# Nanobody substitutions at the MIB/HERC2 domain of MIB2

The target is the MIB/HERC2 domain of the E3 ubiquitin-protein ligase MIB2 from chicken (Gallus gallus). The site spans several strands and their neighboring loops, and presents a mixture of aromatic, aliphatic and charged side chains.

Target sequence: LTRITLKGTFQGAKVVRGPDWEWGNQDGGEGKTGRVVDIRGWDVETGRSVASVTWSDGTTNVYRVGHKGKVDLKCTVEA

Starting nanobody sequence: EVQLVESGGGLVQPGRSLTLSCAASGFTVSINLMGWYRQAPGKQRELVAAIFGNLLDYADSVKGRFTISRDNAKNSIYLQMNSLRPEDTALYYCAADIFRSGRYDYWGQGTQVTVSS

The predicted pose of the binder on its target:
Amino acid sequence: LTRITLKGTFQGAKVVRGPDWEWGNQDGGEGKTGRVVDIRGWDVETGRSVASVTWSDGTTNVYRVGHKGKVDLKCTVEA
Amino acid sequence: EVQLVESGGGLVQPGRSLTLSCAASGFTVSINLMGWYRQAPGKQRELVAAIFGNLLDYADSVKGRFTISRDNAKNSIYLQMNSLRPEDTALYYCAADIFRSGRYDYWGQGTQVTVSS
């Protein structure tokens, strides 16, 4: 049984692409996992709204976890 | 030592284009939130465009006319400014938010853009 947490993304979380994903196969394809290595705000009003993720191929990029109302990532949790 | 050096400003007629450049040293541009700000006389400094990884943001007043970009090999960001208007006249600053404050911690000296007939 897999339970996916929809609460905010945190450093160290395992993630997969989320509902607003528009970044092609940067993750290696649907279902591929990455790790959140940093979370920060975009400005003084929107803390913890973007996340840096390192994917299994070692590449790192930045994704929305609330920025402009978009969610690029889902946390994966095994219950 | 962190340095940000802007260039490319000048005097241009309305409707023309300019490209601003910001060369950074002392930190890596591609892993930090970077922005272009501008300040016209008598006005508060305002964000024009920002870039962090994949993500871009623009002030409403410049959307469709300005494009921020990054060249990782040159450790630089750029602002392509098309369809310039007199209200775009300002001192343009390159800025970096290295300490995650959201207020941008390091600033260049600025490059002047003047748009007039």

All structures and outcomes are computed, so statements about binding describe the quality of a predicted interface and rest on no experiment. Numbering is sequential along each chain and follows no antibody scheme. Each trial modifies the reference, the best design up to that point, and is compared with it. Residues belong to the binder unless marked as the target's.

## The CDR2 and CDR3 contacts

Trial 1 combines V29A, N54Q and R100G, and predicted binding is improved. In CDR2, Q54 keeps most of the asparagine's interactions: it lies against target W23 and N61 and hydrogen bonds to target Q26 and the backbone of target V62, although only its backbone now bonds to target N61. In CDR3, R100 gives up a salt bridge to target D38 and contact with target R40, while G100 forms a backbone-to-backbone hydrogen bond with target G41. Target R40 gains a hydrogen bond from N32 and loses its contact with L33 and its polar links to D97. A29 makes no lasting contact.

Removing one arginine from beside another may relieve charge repulsion, but no substitution is isolated here. All three are carried forward.

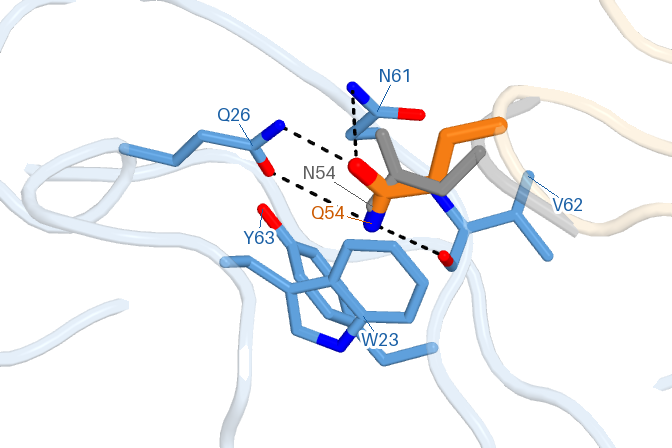
N54Q beside target W23, Q26, N61 and V62, with the old side chain in gray, the new one in orange and target residues in blue. These views use one predicted model apiece and draw its polar contacts as dashes; the text counts only contacts that most of the models share.

Trial 2 introduces Q54L, L55W and I98K, and the design ranks far worse. In the reference, L55 sits among target W23, W42, V50, V62, Y63 and R64, and the I98 backbone bonds to target R40. The variant cannot be placed reliably, so its contacts are unknown. Tryptophan may be too large for the leucine's site, and leucine at 54 has no amide for hydrogen bonding.

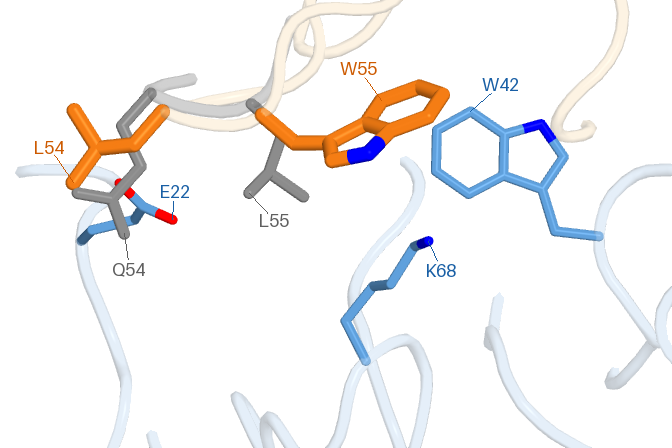
L55W and Q54L with target E22, W42 and K68, the reference binder superimposed on the variant's pose.

Trial 3 tests G102L alone, which is computed to be unfavorable. The CDR3 glycine only grazes the target loop from G41 to V44. Leucine instead contacts target R40 and V50, and the binder adopts a different pose. The added bulk may not fit the original arrangement, and new hydrophobic contact does not by itself make a better model.

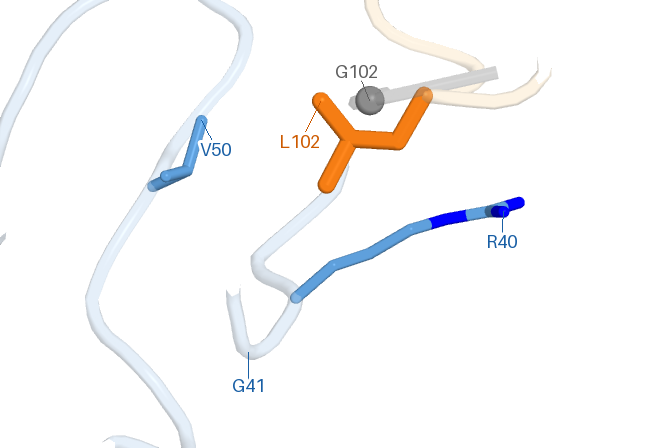
G102L with target R40, G41 and V50, the reference binder superimposed on the variant's pose.

Trial 4 makes the single substitution L56I and ranks slightly better. Both isomers sit at the margin of the CDR2 interface, in marginal contact with target W42, so the contacts do not explain the gain. I56 enters the reference.

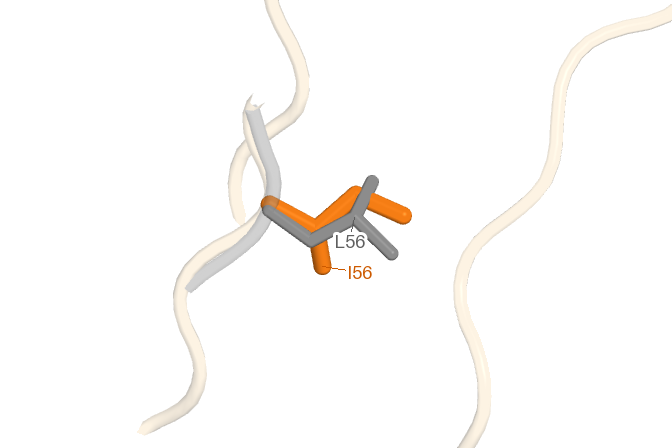
L56I, with no target residue near enough to be drawn.

## The surface around target R40 and W42

In trial 5, I51W, F52Q and Q54I give a far poorer predicted binder. No dependable pose emerges. I51 has little contact to lose, but F52 normally covers target R40, W42, V50 and V62, and Q54 in this reference hydrogen bonds to target Q26, N61 and V62. The substitutions put a polar group on a largely nonpolar patch and a nonpolar group among polar partners, and either mismatch could contribute.

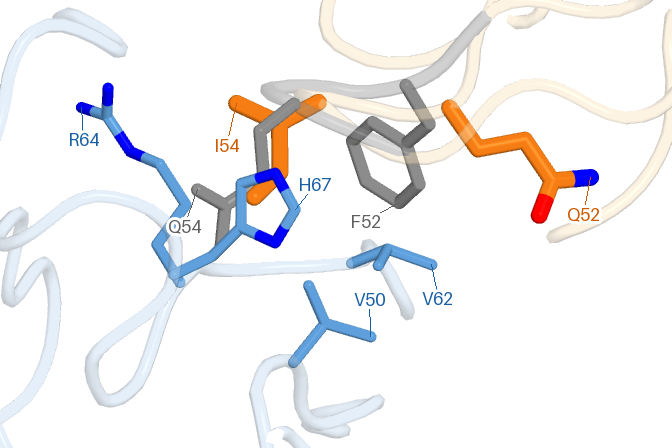
Q54I and F52Q with target V50, V62, R64 and H67, the reference binder superimposed on the variant's pose.

Trial 6 brings together I31T, F52L and S101N, leaving predicted binding essentially unchanged. L52 retains target W42 and V62 but no longer reaches target R40 or V50, and Q54 loses its contacts with target N61. Positions 31 and 101 stay peripheral. A smaller hydrophobic residue therefore appears tolerable at 52, at least in this combination. The reference is retained.

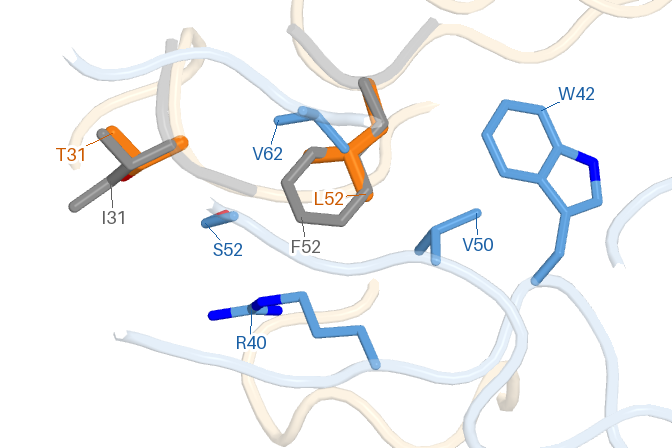
F52L and I31T with target R40, W42, V50 and V62.

Trial 7 applies N32E, L55A and G102L, a set expected to hurt greatly. The model finds no reliable arrangement for the complex. Alanine is probably too short to fill the hydrophobic site of L55, and glutamate replaces an asparagine that hydrogen bonds to target R40. Since G102L is unfavorable alone, the loss cannot be assigned simply to the other two.

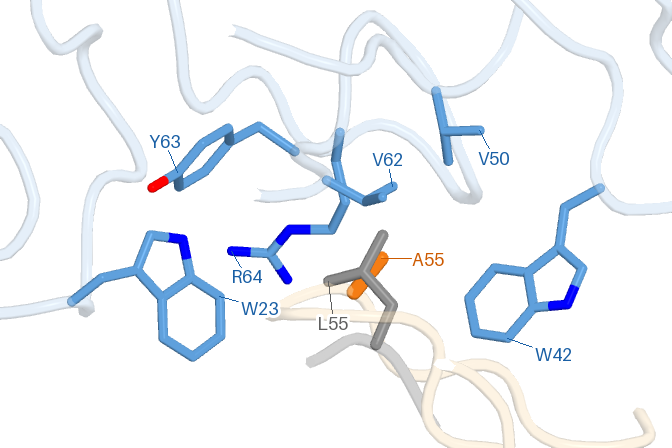
L55A among target W23, W42, V50, V62, Y63 and R64.

With T28S, I31S and I98L, trial 8 yields a better predicted binder. Position 28 in CDR1 has no stable contact before or after, and position 31 only brushes target R40. L98 in CDR3 also just brushes that arginine, without the backbone hydrogen bond made by I98. These contacts do not account for the improvement. All three substitutions pass into the reference.

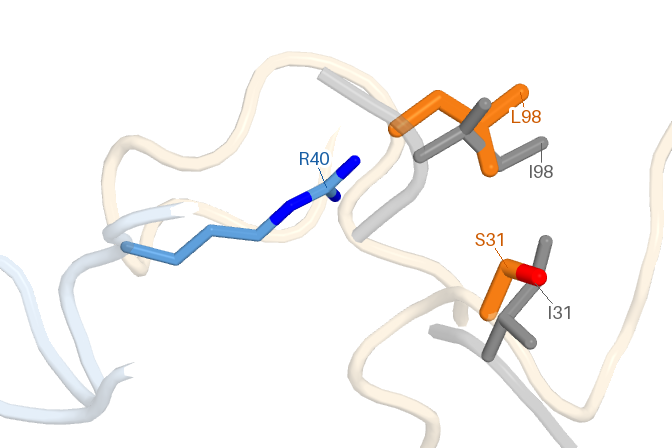
I98L and I31S near target R40.

## CDR2 along target W23, V62 and K68

Trial 9 carries F52M, Q54M and I56F, and predicted binding is greatly reduced. M52 touches the same four target residues as phenylalanine, and F56 remains at the margin. M54 keeps contact with target W23 but loses every hydrogen bond of the glutamine. Nearby, L55 loses target V50 and V62, and D57 loses its hydrogen bond to target W42, while the L98 backbone gains one to target R40. One reading is that the polar contacts at 54 help seat the whole loop, though the other substitutions may share the blame.

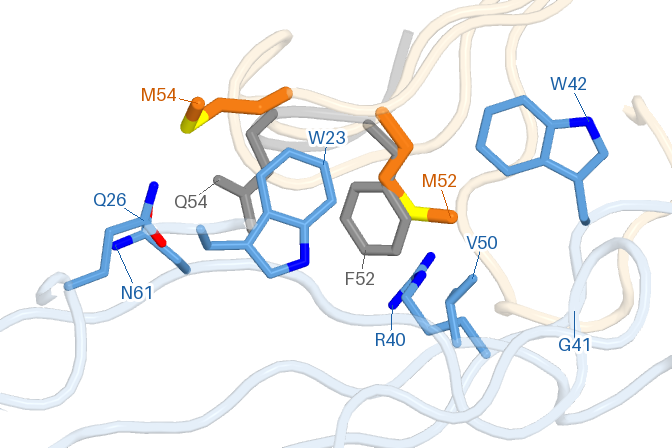
F52M and Q54M with target W23, Q26, R40, W42, V50 and N61.

Trial 10, comprising S31T, L55F and G102R, ranks far worse. Its pose is too uncertain for contacts to be read. Phenylalanine preserves the hydrophobic character of L55, but its rigid ring may fit poorly between target W23 and W42. Arginine at 102 also adds bulk and charge where glycine lies close to the target loop, whereas S31T is a modest change at the periphery.

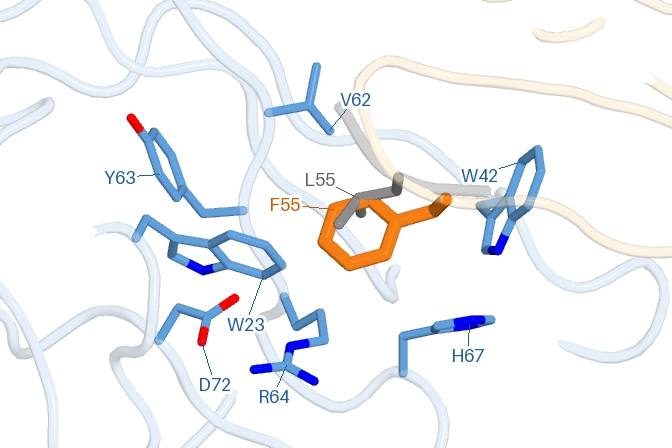
L55F with target W23, W42, V62, Y63, R64 and H67.

The substitutions of trial 11, Q54P, L98I and S101N, are computed to be strongly unfavorable. P54 rests against target W23 and V62 but makes none of the glutamine's hydrogen bonds, consistent with proline lacking both a polar side chain and a backbone NH. L55 loses target V62, and D57 loses a hydrogen bond to target H67. Positions 98 and 101 make only slight contact either way, which suggests position 54 as the main cause without proving it.

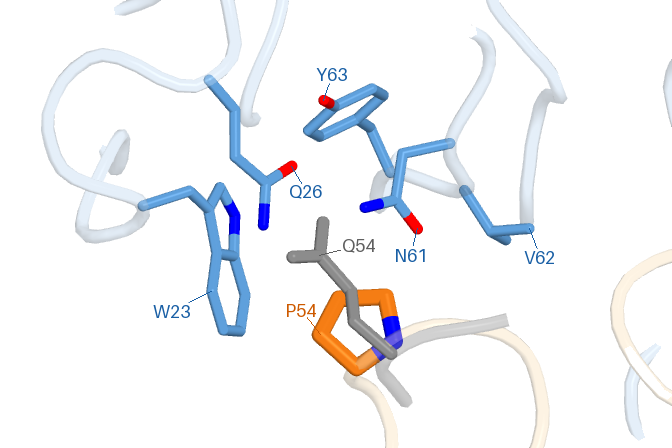
Q54P beside target W23, Q26, N61, V62 and Y63.

Trial 12 introduces I56Q, D57T and S101H and ranks about level with the reference. T57 still lies against target W42 and hydrogen bonds to it, but lacks the aspartate's hydrogen bond to target H67 and salt bridge to target K68. Q54 also loses a bond to target N61, while positions 56 and 101 remain peripheral. The charge at 57 thus seems dispensable in this setting. None of these substitutions is adopted.

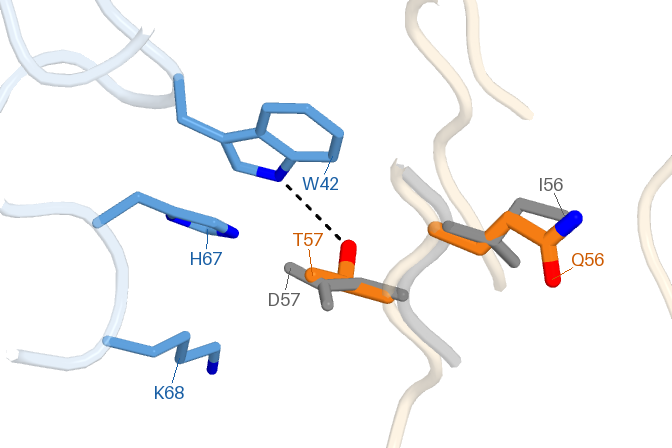
D57T and I56Q with target W42, H67 and K68.

## CDR1 and CDR3 at target R40 to V44

In trial 13, L33N, D97T and G102I are together expected to hurt substantially. N33 keeps the leucine's contact with target W42 and adds a hydrogen bond to its backbone. However, T97 lacks the backbone bond that D97 makes to target R40 in this reference, and I102 has no persistent contact. S31 and F99 gain interactions around target R40, while Q54 loses a hydrogen bond to target N61 and D57 loses those to target W42 and H67. The gains on one side may come at the expense of the fit of CDR2.

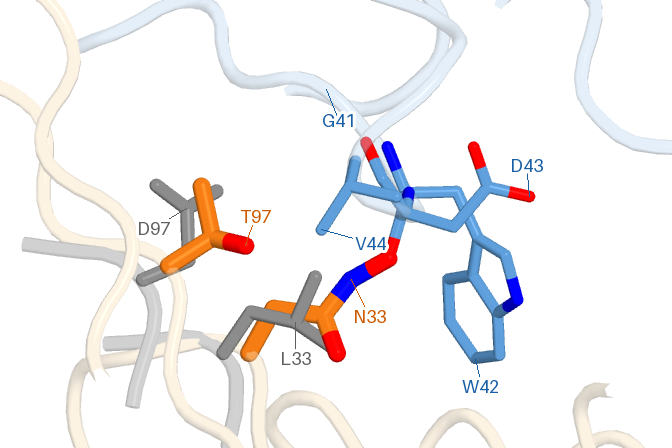
L33N and D97T with target G41, W42, D43 and V44.

Trial 14 changes one residue, N32W, and produces a far poorer predicted binder. Tryptophan lies against target R40 in place of the asparagine's hydrogen bond, and the D97 backbone also loses its bond to that arginine. Aromatic rings often pair well with arginine, but this one appears better served by a small hydrogen bond acceptor. Here the effect belongs to a single substitution.

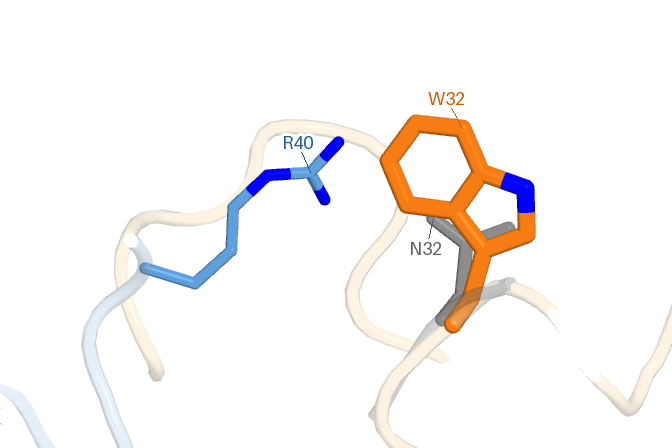
N32W beside target R40.

## Position 52 and its neighbors over target V50 and V62

Trial 15 combines N32E, F52R and D57L, and predicted binding is sharply reduced. The binder has no trustworthy placement. Arginine at 52 would bring positive charge to a hydrophobic patch beside target R40, and leucine at 57 cannot reproduce the aspartate's polar contacts. Glutamate at 32 could in principle pair with target R40, but neither trial containing it offers evidence of a benefit.

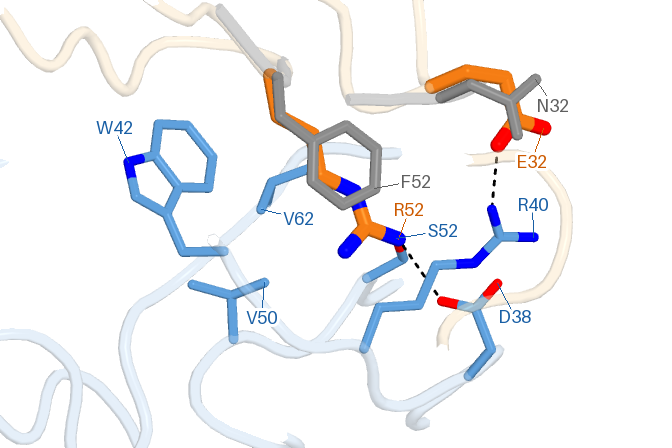
F52R and N32E with target D38, R40, W42, V50 and V62.

Trial 16 tests F52Y alone, which is computed to be roughly neutral. Tyrosine covers target R40, W42, V50 and V62 just as phenylalanine does, and the S31 backbone gains a hydrogen bond to target R40. The ring seems to supply the useful contact, with little added by the hydroxyl. The reference keeps F52.

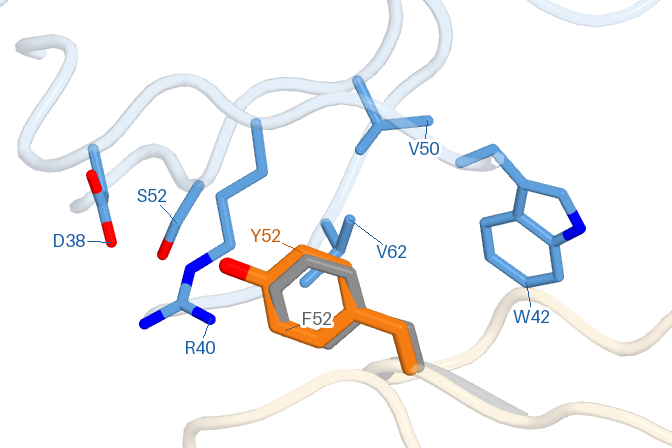
F52Y with target D38, R40, W42, V50 and V62.

Trial 17 makes F52W, Q54K and L55V, and the design ranks far worse. No pose is well enough defined to interpret. Three central CDR2 residues change together: the ring at 52 grows, the amide at 54 becomes a cation, and the side chain at 55 shortens. Any of these could disturb the fit around target V62, which all three contact in the reference.

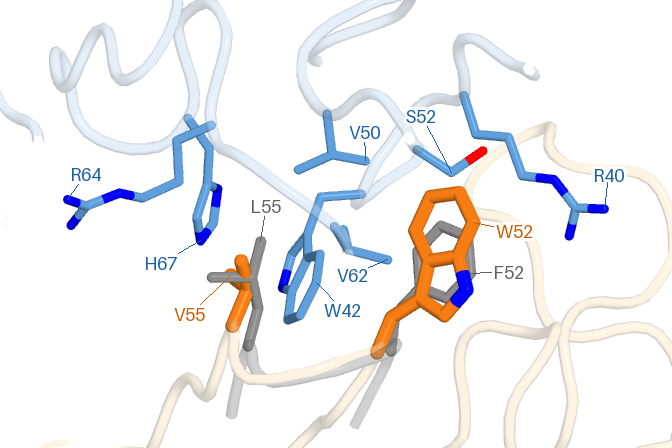
L55V and F52W with target R40, W42, V50, V62 and R64.

## The complete interface

The best design is the one from trial 8, which differs from the start by T28S, V29A, I31S, N54Q, L56I, I98L and R100G. It ranks far better than the starting nanobody, and its interface is predicted with confidence.

Final sequence: EVQLVESGGGLVQPGRSLTLSCAASGFSASSNLMGWYRQAPGKQRELVAAIFGQLIDYADSVKGRFTISRDNAKNSIYLQMNSLRPEDTALYYCAADLFGSGRYDYWGQGTQVTVSS

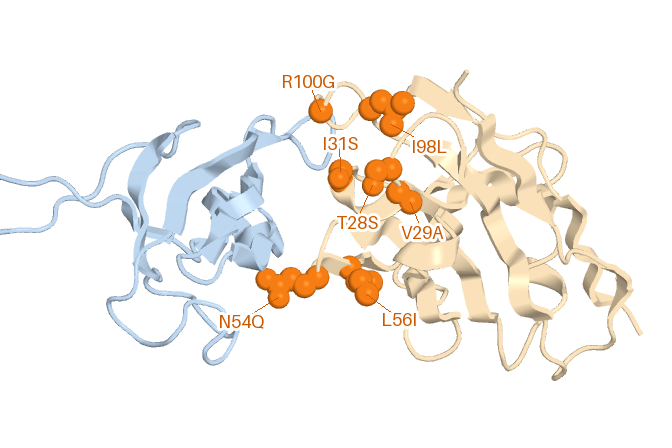
The whole final complex, with the target in pale blue, the binder in pale orange and side chains that differ from the start as orange spheres.

The predictions favor an interface built on CDR2, covering target W23, W42, V50 and V62. Position 52 suits a hydrophobic side chain: phenylalanine and tyrosine are comparable, and leucine appears tolerated. At 55 the models favor leucine, and at 54 a neutral amide that can hydrogen bond around target Q26 and N61. Every design departing from either preference ranks far worse, although each also carries other substitutions. At 57, a small polar residue that bonds to target W42 seems sufficient, with or without a salt bridge.

Around that core, the predictions favor asparagine at 32 to hydrogen bond with target R40, and the best design has glycine at both 100 and 102, next to the target loop that begins at G41. They argue against tryptophan at 32, bulk at 102, resizing the side chain at 55 and, less directly, strongly polar or charged residues at 52. Conservative substitutions at the margins can improve predicted binding even without new contacts, whereas added contacts bring no predicted gain when the pose shifts or the CDR2 hydrogen bonds are lost.